The target is a head-tail adaptor protein from Actinomycetes, or possibly one domain of it. Its binding site spans several strands and loops, where a largely nonpolar patch is accompanied by arginines and histidines.

Target sequence: MDSLVVLRPRMTVDRYSSVEKPDWTLPPERITVPFLVSVQPLSSSEDGPERPAVTTTWRLLTPPGRDLDLRSVDRVEVNGEMTMSVVGDVARYRAGAPGRVHHVRAALERVAG

Starting design, a 75-residue minibinder: SNEFEGKTLEEAFQIIIDRIAAYSPEQKAKLREKLPALAGDDEYLRIMRNMPPMPEDEGRELAKMMAEILDEIEQ

Predicted complex (target, then binder):
Amino acid sequence: MDSLVVLRPRMTVDRYSSVEKPDWTLPPERITVPFLVSVQPLSSSEDGPERPAVTTTWRLLTPPGRDLDLRSVDRVEVNGEMTMSVVGDVARYRAGAPGRVHHVRAALERVAG
Amino acid sequence: SNEFEGKTLEEAFQIIIDRIAAYSPEQKAKLREKLPALAGDDEYLRIMRNMPPMPEDEGRELAKMMAEILDEIEQ
């Protein structure tokens, strides 16, 4: 399992669209996640040794019973080594009664540059 | 390899539930330390029993994460 830091960007308002957008030129808030998560590559398996798989997307899963305030605009730092962007929506799966989270799932990709 | 390969979600999570159900009070206290913010020992069992629909490979990875946590407690 992997350690995680959530990188929450400062938001600025885009005057043309009137929506908030992340401003990565400013230092983000660093939020240390107090539990380990799973970050696993989502890759095609190669059928032989001739061509190694190239991993472009990862899946983040919280342990059962753990919620995570992760947002689509966030980035994450995994094991203090790799910075990734959240891709698409963050899914929260529920366990029975309202307000009980079973786990959180998100897709990640490496940040360019 | 994943010890849950080829198992249904129900089978994989039942293995985890059975391990926790056999825990001593000390082991359950260690489980609460590693996964805090849940009240009482029954919360983990209740959550594990009430699985939402999910892809099979996702469920196996969740069971694997739980097995790794339990392995640390049992060591």

All structures and binding outcomes here are computed, not measured. Target residues are always marked as such, and the rest are the binder's. Each variant is built on the running best, initially the starting design.

Variant 1. Loop residue P36 makes a backbone hydrogen bond to target R66, and E68 in helix 4 grazes target M1. What do P36I and E68Q do together?

Result: Predicted binding is weaker. The variant cannot be placed reliably, so its contacts are unknown and neither change can be singled out.

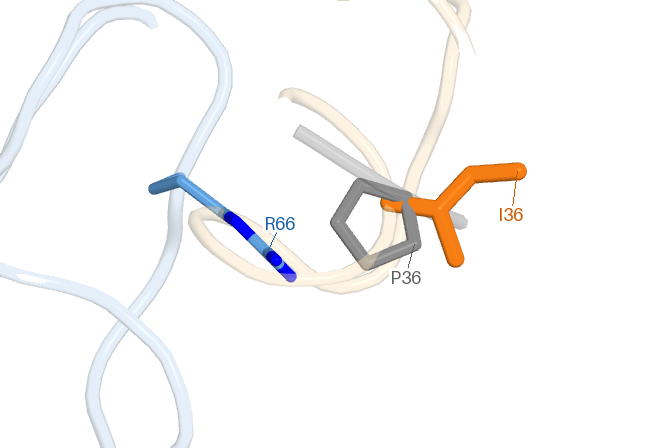
P36I overlaid on the earlier pose near target R66, with the old side chain gray, the new one orange and the target blue. Here and below, any dashes link polar atoms that lie close in one sampled model; the discussion ignores those that don't recur across predictions.

Variant 2. M66 in helix 4 rests against target P64. How does M66F fare?

Result: This is expected to be a much weaker binder. No dependable pose emerges, though a rigid ring may fit poorly where flexible methionine sat.

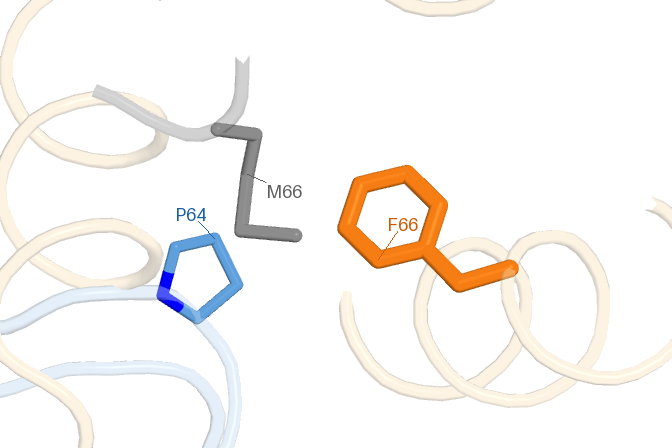
M66F overlaid on the earlier pose, with target P64.

Variant 3. Loop residue L35 lies against target P63. What follows from L35F?

Result: Predicted binding is stronger, and L35F is carried forward. F35 lies against target R66, the backbone of K34 gains a hydrogen bond to that arginine, and F13 reaches target P64. Aromatic rings pair well with arginine's flat, charged group, which may explain the gain.

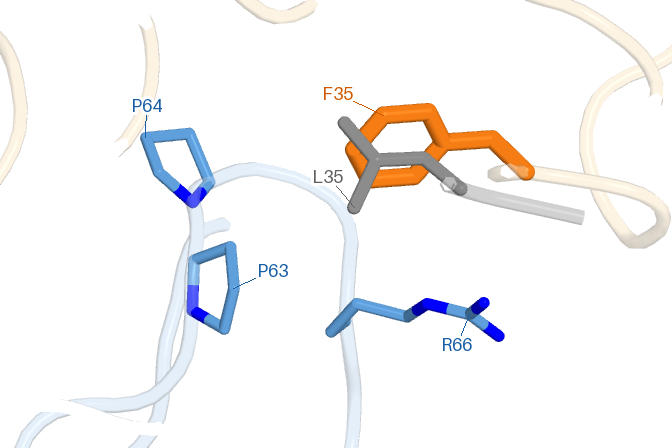
L35F with target P63, P64 and R66.

Variant 4. E58 in helix 4 touches target L61, hydrogen-bonds to target H103 and forms a salt bridge with target R105. What happens with the shorter acid, E58D?

Result: The variant is expected to be a stronger binder and becomes the running best. D58 gives up the hydrogen bond but pairs with both target R59 and R105, while D57 loses its bridge to target R59. The shorter side chain probably positions its charge better between the arginines.

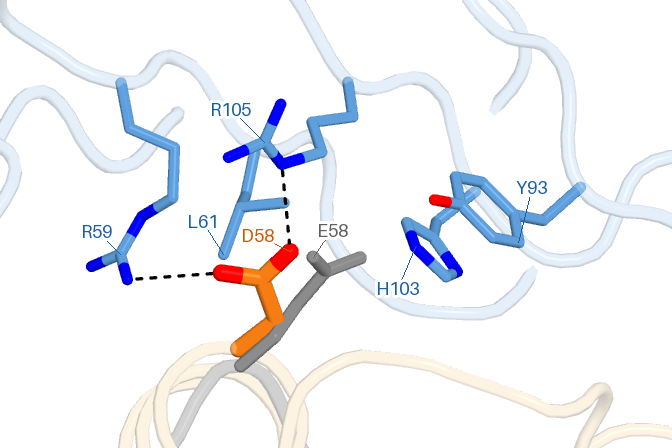
E58D with target R59, L61, Y93, H103 and R105.

Variant 5. I47 in helix 3 contacts target G65, A95 and H102, with a backbone hydrogen bond to the histidine. What is the effect of I47A?

Result: Predicted binding weakens. Of those partners, A47 keeps only target A95, and M48 and P52 also lose contacts. Alanine seems too small to fill the space between these parts of the target.

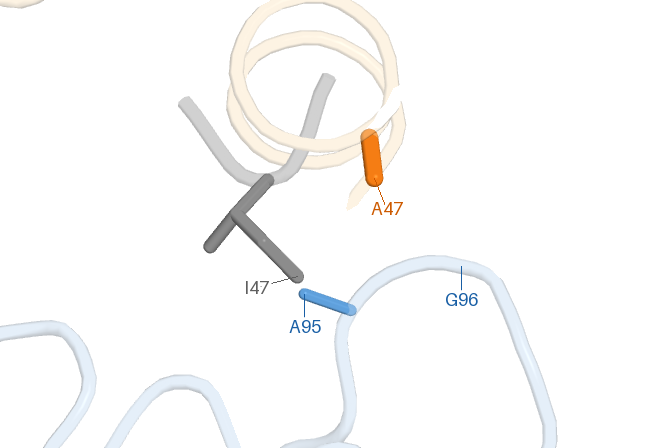
I47A with target A95 and G96, the old binder overlaid on the new pose.

Variant 6. Loop residue A39 has no lasting contact with the target. Does A39G matter?

Result: Predicted binding is essentially unchanged, so the running best keeps A39. Glycine likewise makes no stable contact, although L38 now meets target G65. The methyl group apparently contributes little.

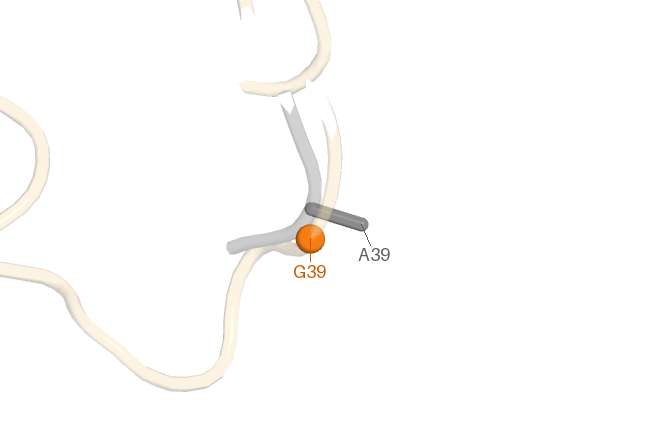
A39G, with no target residue near enough to show.

Variant 7. I47 still sits against target G65, A95 and H102. What does a charge there, I47E, do?

Result: A weaker binder is expected. E47 retains target A95 and gains a salt bridge with target R100, but loses target G65 and H102. The new ion pair probably cannot repay the lost packing.

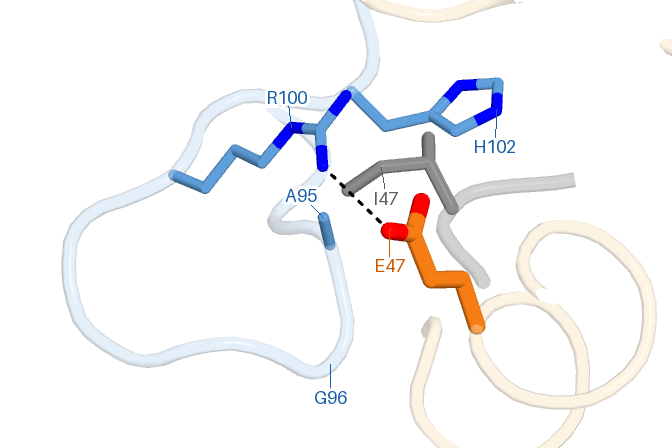
I47E with target A95, G96, R100 and H102, the old binder overlaid on the new pose.

Variant 8. In the running best, P36 only brushes target R66. How does P36Y compare?

Result: Predicted binding is far weaker, with no trustworthy pose to interpret. Both variants that replace P36 lack one, suggesting that proline's constrained backbone helps shape this loop.

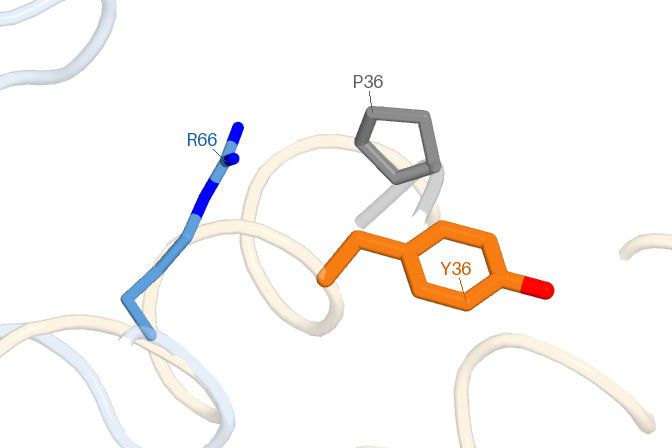
P36Y overlaid on the earlier pose, with target R66.

Variant 9. Loop residue P52 nestles against target Y93, R94 and H102. What comes of P52L?

Result: The variant is expected to bind much more weakly. L52 holds no consistent contact, and new contacts from Y44 and M48 do not compensate. Proline likely supplies both a compact surface for the target's aromatic rings and the backbone shape that presents it.

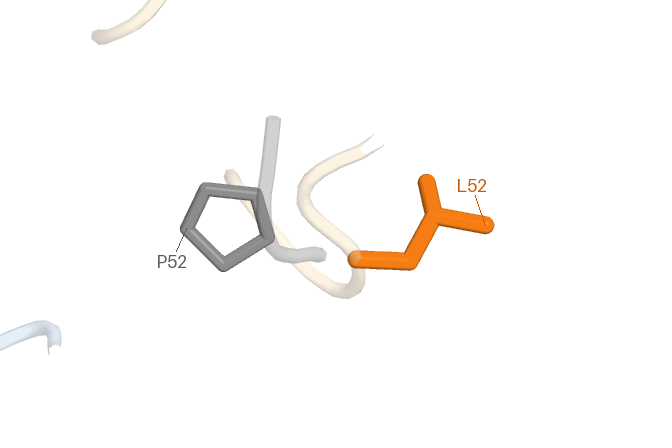
P52L, the old binder overlaid on the new pose, with no target residue near enough to show.

Variant 10. Loop residue P53 lightly touches target Y93, as E68 does target M1. What happens with P53K and E68K?

Result: Predicted binding is much weaker. K53 makes no stable contact, K68 stays marginal, and P52 loses target Y93 and H102. A distorted loop or added positive charge facing an arginine-rich site could be responsible, but the two changes cannot be separated.

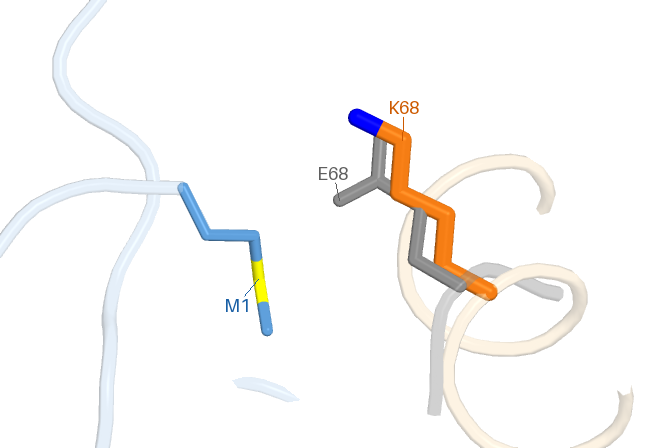
E68K with target M1.

Variant 11. K34 in helix 2 hydrogen-bonds through its backbone to target R66, and loop residue L38 skims target G65 and R100. What do K34M and L38Y yield?

Result: Binding is predicted to be stronger, and both changes join the running best. M34 preserves the backbone bond, Y38 settles against target R100, and M54 reaches target Y93. Pairing a ring with arginine may help, as may removing a positive charge near target R66, though neither is tested alone.

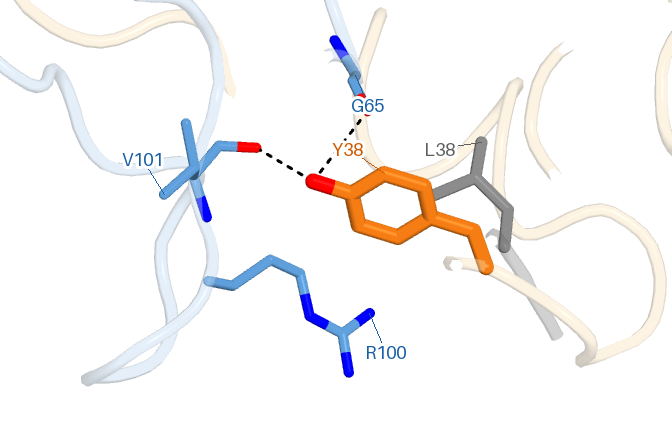
L38Y with target G65, R100 and V101.

Variant 12. E43 in helix 3 forms a salt bridge with target R100, while M65 in helix 4 lies among target M1, V37, S38, L61, T62 and P63. How do E43S and M65F fare?

Result: The pair is expected to make a weaker binder. S43 loses the salt bridge, and F65 no longer touches target L61 or T62. Either loss could account for the outcome.

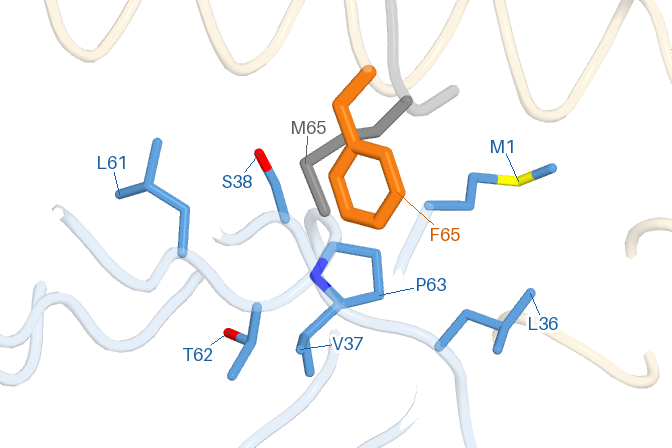
M65F with target M1, V37, S38, L61, T62 and P63.

Variant 13. With M65 in that same patch, what does M65L do alone?

Result: Predicted binding is weaker. L65 keeps target M1, V37 and P63 but misses target S38, L61 and T62. Methionine's long, unbranched chain appears to follow this surface better than leucine or phenylalanine.

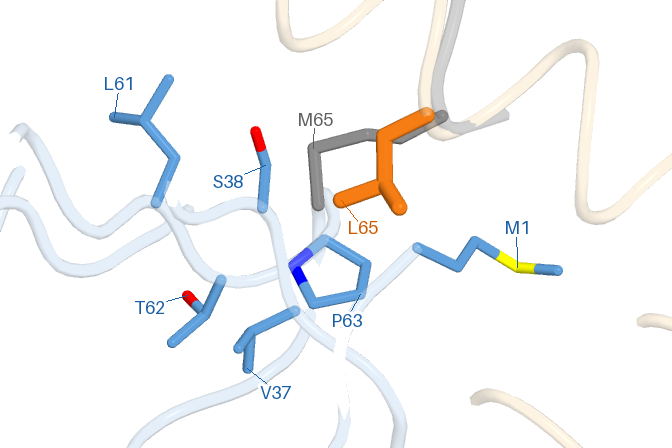
M65L with target M1, V37, S38, L61, T62 and P63.

Variant 14. I47 now touches target G65 and H102. What does I47A do with M34 and Y38 present?

Result: Once more, a weaker binder is expected. A47 makes a backbone hydrogen bond to target H102 but loses the packing, and Y38 leaves target R100. This supports the inference that isoleucine's bulk helps seat the binder.

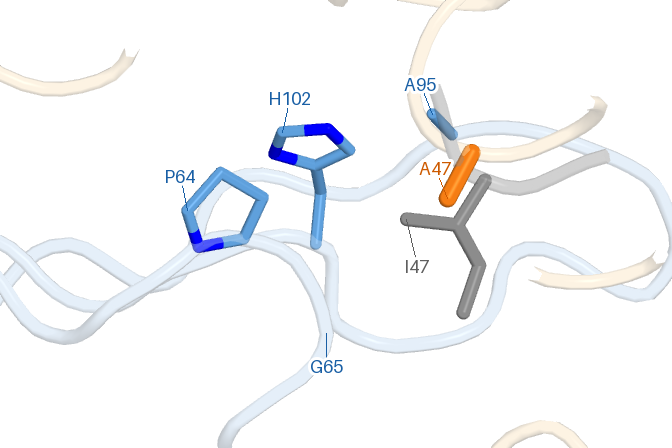
I47A with target P64, G65, A95 and H102.

Variant 15. D58 pairs with target R59 and R105 and touches target L61. What is the effect of D58M?

Result: Predicted binding weakens sharply. M58 touches the same residues but cannot form salt bridges, and the return of D57's bridge to target R59 does not make up for it. Negative charge seems to be what counts at this position.

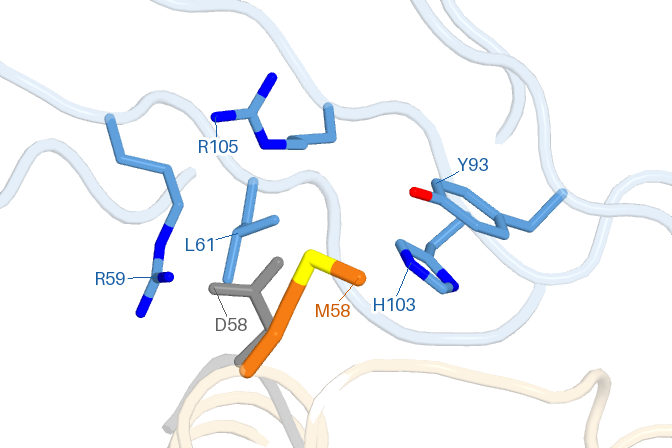
D58M with target R59, L61, Y93, H103 and R105.

Variant 16. E43 pairs with target R100, and E68 scarcely reaches target M1. What follows from E43L and E68M?

Result: The variant is expected to be a weaker binder. M68 now rests on target M1, but L43 only grazes target R100. As in variant 12, losing the salt bridge is a plausible cause, although E43 is never changed alone.

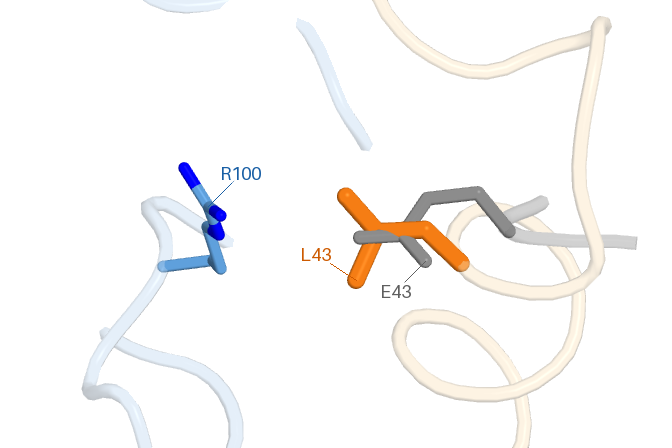
E43L with target R100.

The overall best is variant 11, which carries K34M, L35F, L38Y and E58D. Its predicted binding is far stronger than the starting design's, and its interface is modelled with confidence.

Final sequence: SNEFEGKTLEEAFQIIIDRIAAYSPEQKAKLREMFPAYAGDDEYLRIMRNMPPMPEDDGRELAKMMAEILDEIEQ

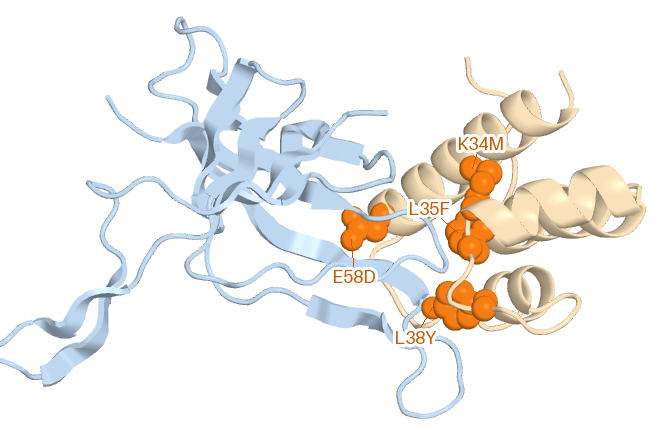
The final complex, with the target pale blue, the binder pale orange and the changed side chains as orange spheres.

The predictions favor a binder that covers the target's nonpolar patch closely and gives its arginines suitable partners. In helix 4, L62, M65, M66 and I69 together cover target M1, L61, P63 and P64, with flexible methionine preferred at binder positions 65 and 66. Target H102 is best met by the bulky, nonpolar I47 and the compact P52.

For the arginines, the favored partners are aspartate at binder position 58, facing target R59 and R105, and phenylalanine at 35, against target R66. Y38 and E43 beside target R100 also appear useful, as does M34, though that evidence comes from paired changes.

The predictions argue against replacing P36 or P52, shrinking or charging I47, removing the charge of D58, or exchanging M65 for leucine or M66 for phenylalanine. Less certainly, they also discourage adding lysines around this arginine-rich site.